Q: Which surface of this bacterial cysteine hydrolase does the 71-residue minibinder cover?

Target: MEKVLMAKFTTLSPGKTALLVIDVQQALFTRHDPVFNGWKVIETINALVARAHLFGVRVVYIQHENDSILKKDSDGWQLHPDLKPKATDLRIHKKKGNAFLGTTLQSDLEARGIKHLLITGLVTQGCVRATSLGGLEIDYNVFLVQGAHSNYNKDAESVIEKQEAELQEASVHLVTHEQIDFN

Starting binder: MSENKKELIKILDLKFLGVEEVKEKVLEKLKNNPDGSAKEEIVSLLIEAGGANKEEAESVFKKLMEVVKKQ

Structure prediction before any mutation:
Amino acid sequence: MEKVLMAKFTTLSPGKTALLVIDVQQALFTRHDPVFNGWKVIETINALVARAHLFGVRVVYIQHENDSILKKDSDGWQLHPDLKPKATDLRIHKKKGNAFLGTTLQSDLEARGIKHLLITGLVTQGCVRATSLGGLEIDYNVFLVQGAHSNYNKDAESVIEKQEAELQEASVHLVTHEQIDFN
Amino acid sequence: MSENKKELIKILDLKFLGVEEVKEKVLEKLKNNPDGSAKEEIVSLLIEAGGANKEEAESVFKKLMEVVKKQ
């Protein structure tokens, strides 16, 4: 790597950064097939959210809705009960994989001067991928938080490895939550 | 038509909840190919983008076609 100094830590200005928590909803966790490392994913998200709140980083909880098991206001549609949202956090309800489509997400973030997206949530190859690429398409700097996204496929680790490699090739930055410095 | 689409979504949600772009593509291919001629394309989508193995993808396709053929 030609830029050695940038590889160790990622410094993100709190005022220009939003943390997206994508589709971490009860229905994903009550399925027969478990979310790979599901408990650790929620723990990592909550640790990052706590730091985001401490430093004034915008947190956005995103919930998918459909006409089936993610029907709005159903038990399955609700955020996972172990998440720790605050009343000041943004909530976005979406019907497409890419959270920017058909929602106020872009206008909400632009109104707040956001330039950097920290991506977490479910599932790796689905809404996480679609929103990451959607953010790149509209000129955000996109950071996928390793260990803070997952899926429930039988070969979940291979899904994660494939998607992280493809997203990195598309210019998504891969980071761990420990590598993030809010100042 | 609305009821059939809801049933197709339920089938897809059992194995592909959270993989919305793939589900949308599968639903579109079923709409345009109600005779089942898009089988290999749909199975490939379920495997390559959806993360399923071949057995799961083929089982899901069979269930989807049972609904499509009920019209």

A: Mostly loops, including the target's Asn66 to Leu70, Lys96 and Gly97, Gln125 and Gly126, and Tyr152 to Asp155. All structures and binding outcomes here are computed rather than measured, and may be mistaken.

Q: Following E48D, how does the binder compare with the starting design?

A: It is predicted to bind comparably, so the start remains the current lead. In helix 3, the shorter Asp48 keeps a backbone hydrogen bond to the target's Lys162 but loses the salt bridge, which suggests that bridge contributes little.

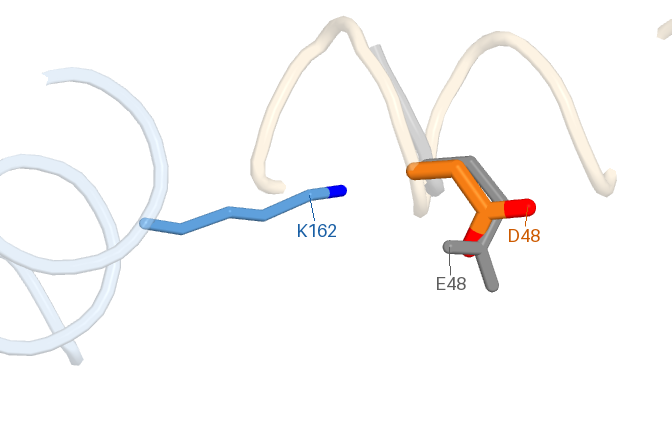
E48D beside target Lys162, with the old side chain gray, the new one orange and target residues blue. In every panel, a dashed line is a polar contact in that particular model; the description keeps to bonds found in a majority of the models.

Q: Does V19A gain or lose affinity?

A: It gains predicted affinity and becomes the current lead. Loop residue Val19 rests against the target's Gln125, whereas alanine only grazes Gln125 and Gly126. The binder shifts, bringing its Leu17 against target His64 and its Glu20 into a hydrogen bond with target Gly97, while its Asp13 loses some contacts. The benefit may come from this repositioning.

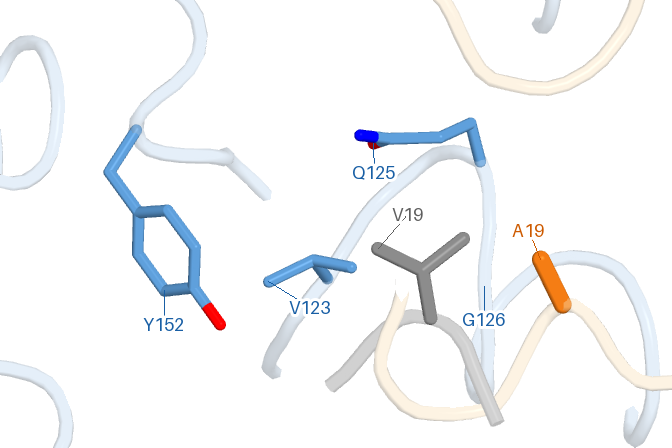
V19A with target Val123, Gln125, Gly126 and Tyr152.

Q: Is E20D a gain-of-affinity substitution?

A: Yes, modelled affinity improves, and the current lead is now V19A/E20D. Either acid at this helix 2 position hydrogen-bonds to the backbone of target Gly97, so the contacts don't explain the gain. Perhaps the shorter side chain gives up less freedom on binding.

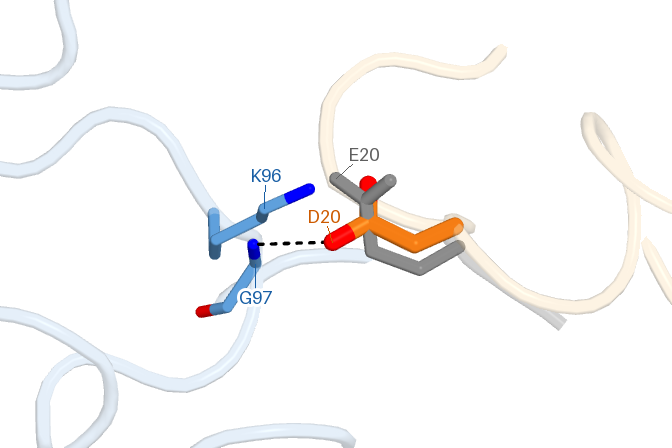
E20D with target Lys96 and Gly97.

Q: Is the binder worse after S44K?

A: No, it is expected to bind about the same, and Ser44 stays. Neither residue at this helix 3 position makes a lasting target contact. The salt bridge from binder Glu48 to target Lys162 disappears, again at no evident cost.

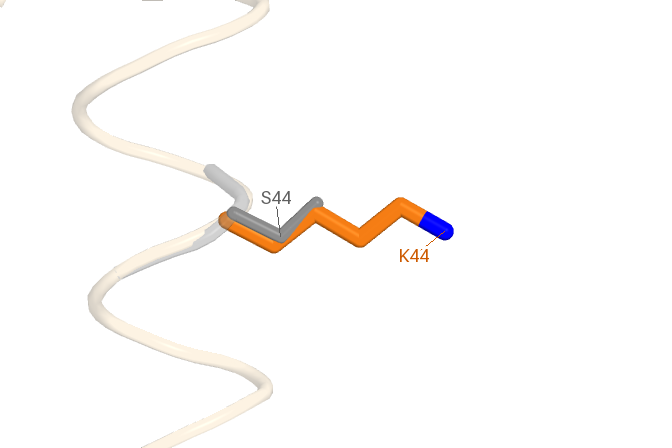
S44K, with no target residue near enough to draw.

Q: How does L17S compare with the current lead?

A: It is predicted to bind far worse. Leu17, in a binder loop, nestles against the target's Leu28, His64 and Leu70. Small, polar serine only brushes its surroundings, probably leaving this largely hydrophobic pocket unfilled. Binder Asp13 and Lys15 also lose hydrogen bonds.

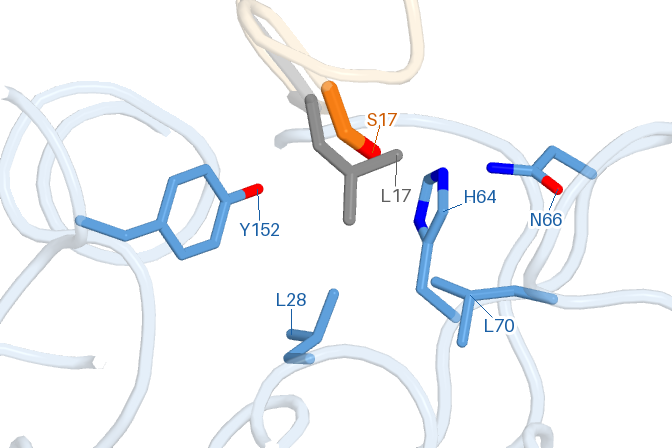
L17S with target Leu28, His64, Asn66, Leu70 and Tyr152.

Q: Does A19Q gain or lose affinity?

A: It gains computed affinity, and Gln19 joins Asp20 in the current lead. Glutamine lies against the target's Gln125 and Gly126, which alanine scarcely reaches. That fit apparently outweighs losing the binder's Glu48 salt bridge and its Gly50 backbone hydrogen bond to target Asn153.

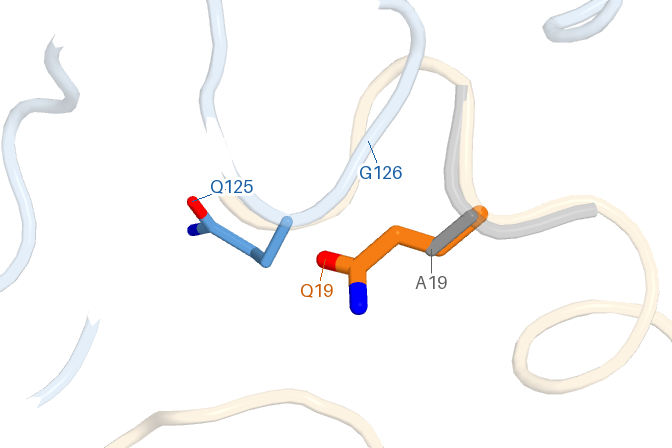
A19Q with target Gln125 and Gly126.

Q: Does D20Q improve affinity?

A: No, it sharply reduces predicted affinity. Asp20 hydrogen-bonds to the backbone of target Gly97, while glutamine finds no stable partner. The similarly sized glutamate can make that bond, so the missing negative charge is a likely cause, especially with target Lys96 nearby.

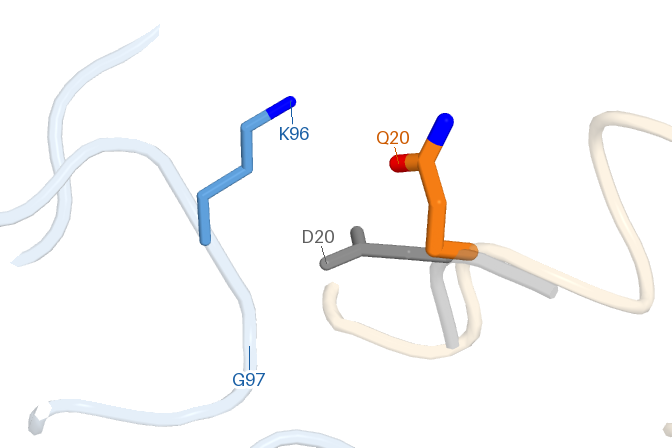
D20Q with target Lys96 and Gly97.

Q: Is the binder worse after N53A?

A: No, modelled binding is about the same, and the current lead stands. At this loop position, alanine leans on the target's Lys154 as asparagine does, so the amide seems dispensable. Binder Glu55 gains a salt bridge to that lysine, while binder Gln19 loses contact with target Gly126.

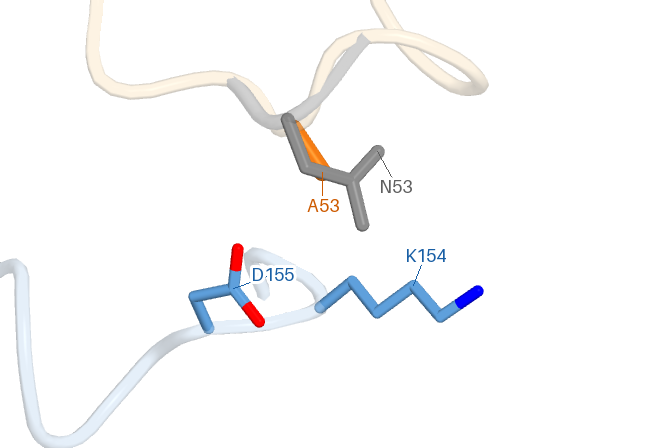
N53A with target Lys154 and Asp155.

Q: Following A52T, how does binding compare?

A: It is predicted to be worse. Loop residue Ala52 lightly touches the target's Asn153, and threonine holds no steady contact. Binder Lys15, Gln19 and Glu48 each lose an interaction, although Glu56 gains a salt bridge to target Lys154. The branched side chain may unsettle the loop.

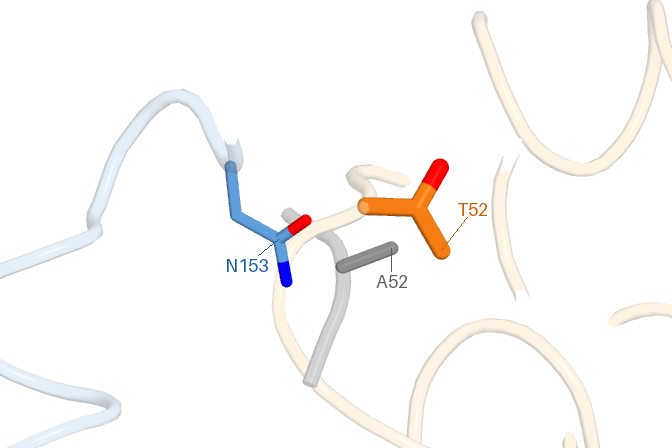
A52T with target Asn153.

Q: Does L17Y gain or lose affinity?

A: It loses predicted affinity. Tyrosine keeps leucine's three packing partners, adds the target's Val123 and Cys127, and hydrogen-bonds to target Asp23 and the Leu122 backbone. These richer contacts don't explain the loss. Burying a larger, more polar group may carry a cost, and binder Lys15 loses its hydrogen bond to target Tyr152.

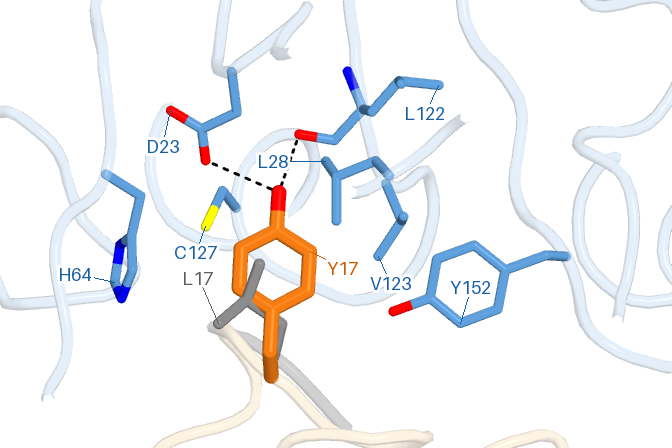
L17Y with target Asp23, Leu28, His64, Leu122, Val123 and Cys127.

Q: Is N53Q a gain-of-affinity substitution?

A: No, computed affinity falls. Where Asn53 sits against the target's Lys154, the longer glutamine only skims Lys154 and Asp155, and binder Lys15, Gln19 and Glu56 each lose a contact. Since alanine is tolerated, the extra length is the likelier problem.

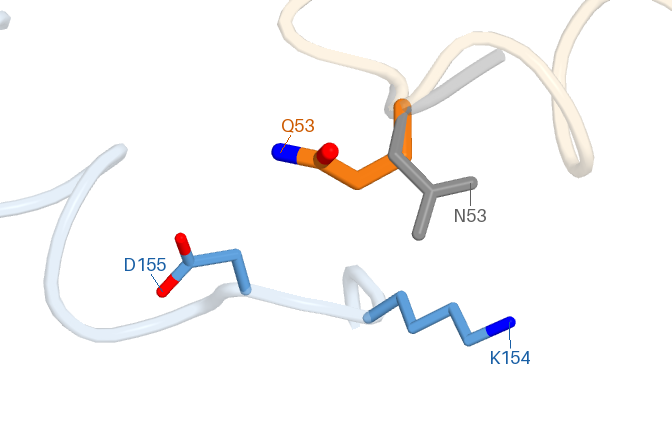
N53Q with target Lys154 and Asp155.

Q: Is the binder worse after L17K?

A: Yes, it is expected to bind far worse. The variant cannot be placed reliably on the target, so its contacts are unknown. Plausibly, a charged side chain is a poor match for leucine's place among target Leu28, His64 and Leu70.

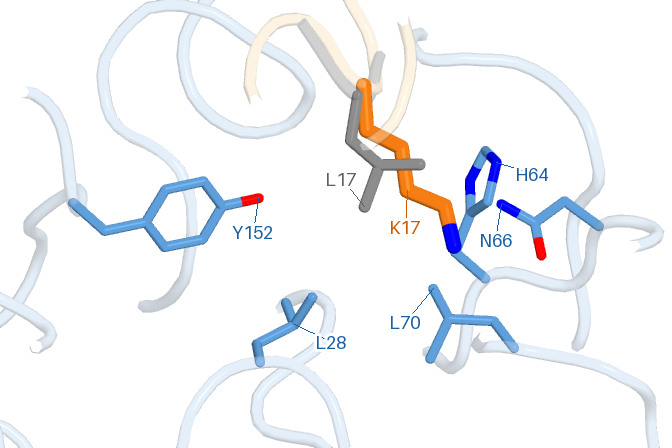
L17K laid onto the earlier design's pose, with target Leu28, His64, Asn66, Leu70 and Tyr152.

Q: How does Q19N compare with the current lead?

A: Its predicted binding is weaker. Asparagine keeps the amide but is one carbon shorter, and hardly reaches the target's Gln125 and Gly126, suggesting that glutamine's length matters. Binder Gly50 regains its hydrogen bond to target Asn153, but binder Lys15 and Glu56 lose contacts.

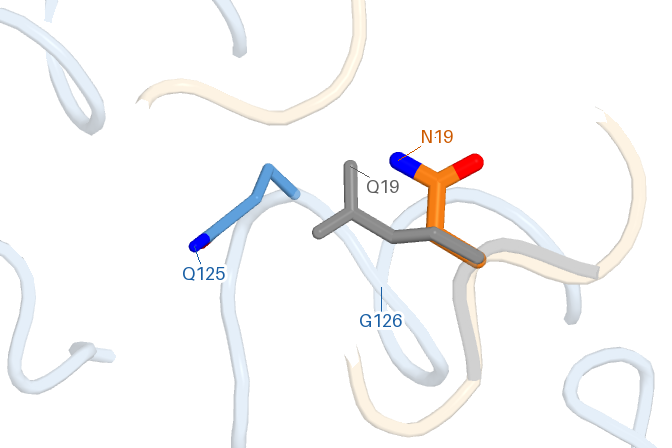
Q19N with target Gln125 and Gly126.

Q: Does E56K gain or lose affinity?

A: It loses a great deal of modelled affinity. Glu56, in helix 4, lies against the target's Asn153 and Lys154 and hydrogen-bonds to the Lys154 backbone. Lysine keeps none of this and may be repelled by that target lysine. Binder Lys15, Gln19 and Glu48 lose contacts too.

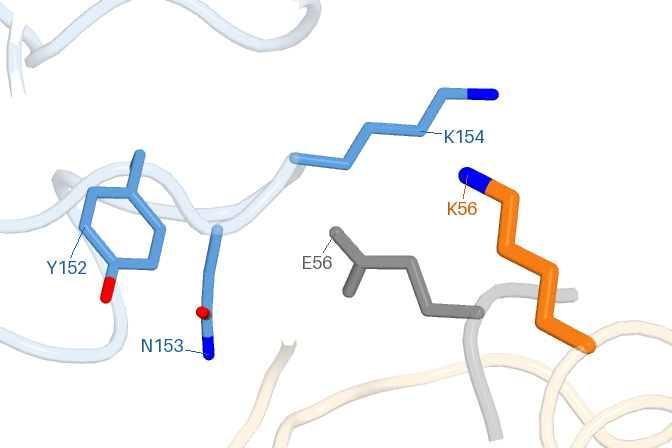
E56K with target Tyr152, Asn153 and Lys154.

Q: Does E56A improve affinity?

A: No, predicted affinity drops steeply. Alanine also gives up the packing and hydrogen bond at target Asn153 and Lys154, with the same losses elsewhere. It adds no positive charge, so removing glutamate's interactions appears sufficient for a large loss.

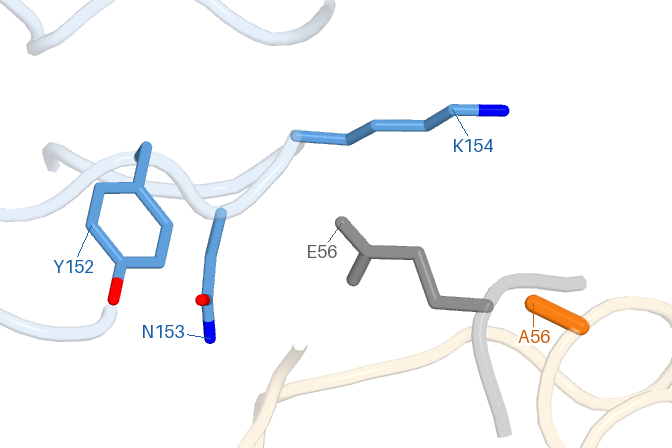
E56A with target Tyr152, Asn153 and Lys154.

Q: Is the binder worse after E56Q?

A: Yes, it is predicted to bind worse, though the drop is smaller than with alanine or lysine. Glutamine still rests on target Lys154 but loses the backbone hydrogen bond and the Asn153 contact. Shape seems to supply part of glutamate's value, and the carboxylate the rest.

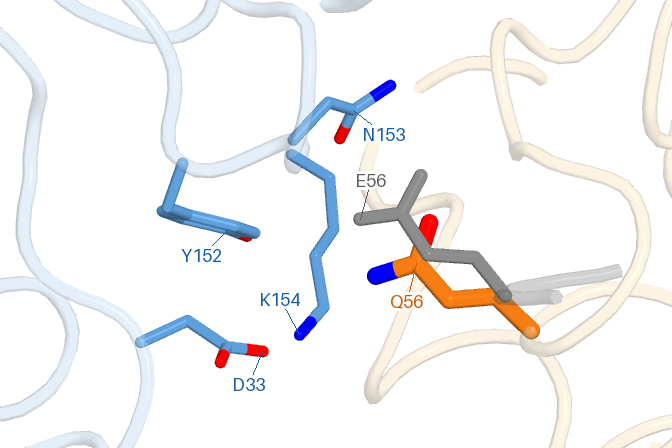
E56Q with target Asp33, Tyr152, Asn153 and Lys154.

Q: Following Q19F, how does binding compare?

A: It is computed to be far worse. Phenylalanine covers the target's Gln125 and Gly126 as glutamine does, so local contacts don't account for it. Binder Lys15, Glu48 and Glu56 lose interactions, while Asp20 gains one with target Lys96. The rigid ring may disturb how the rest of the binder sits.

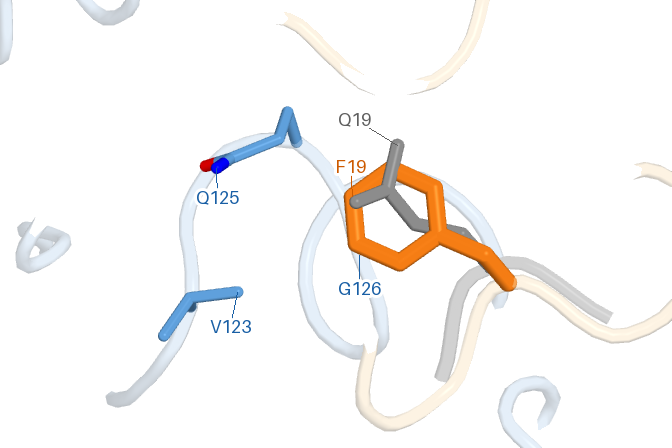
Q19F with target Val123, Gln125 and Gly126.

Q: Does G51I gain or lose affinity?

A: It loses predicted affinity heavily. Loop residue Gly51 makes a backbone hydrogen bond to the target's Asn153, whereas isoleucine only brushes Gln125 and Asn153. Binder Lys15, Gln19 and Glu48 also lose contacts. The loop probably needs glycine's small size or flexibility to approach closely.

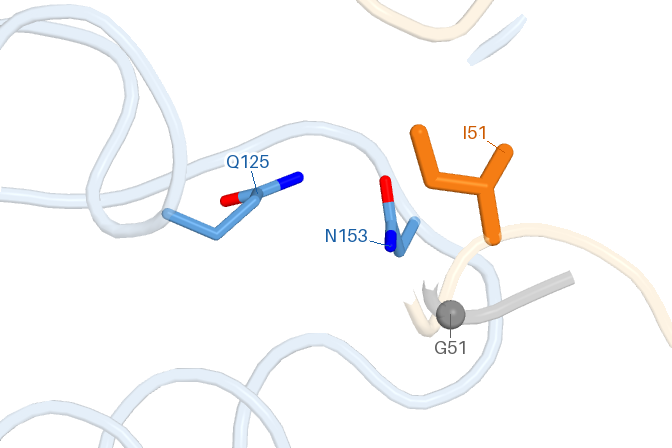
G51I with target Gln125 and Asn153, the old binder laid onto the new pose.

Q: Which design is best overall?

A: V19Q/E20D, which is predicted to bind far better than the start and has a confidently modelled interface.

Final binder: MSENKKELIKILDLKFLGQDEVKEKVLEKLKNNPDGSAKEEIVSLLIEAGGANKEEAESVFKKLMEVVKKQ

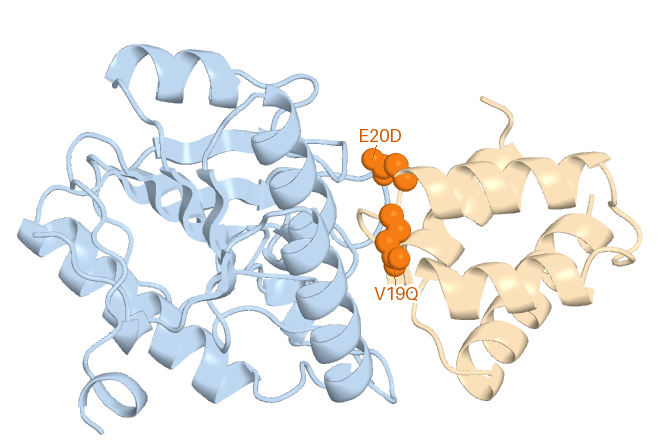
The final complex, with the target pale blue, the binder pale orange and the V19Q/E20D side chains as orange spheres.

Q: What does this target want from a binder?

A: The predictions favor a medium-sized hydrophobic side chain, leucine, at binder position 17, against target Leu28, His64 and Leu70. They favor a long, flexible glutamine at 19 over target Gln125 and Gly126, and a short acid at 20 for the target's Gly97 backbone. At target Asn153 and Lys154, they favor the binder's Gly51 and Glu56.

The substitutions to avoid, by these predictions, are serine, lysine or tyrosine at binder position 17, an aromatic ring or shorter amide at 19, removal of the acid at 20 or 56, and added bulk at 51 to 53. Binder positions 44 and 48 look more forgiving, though each judgment rests on a single substitution.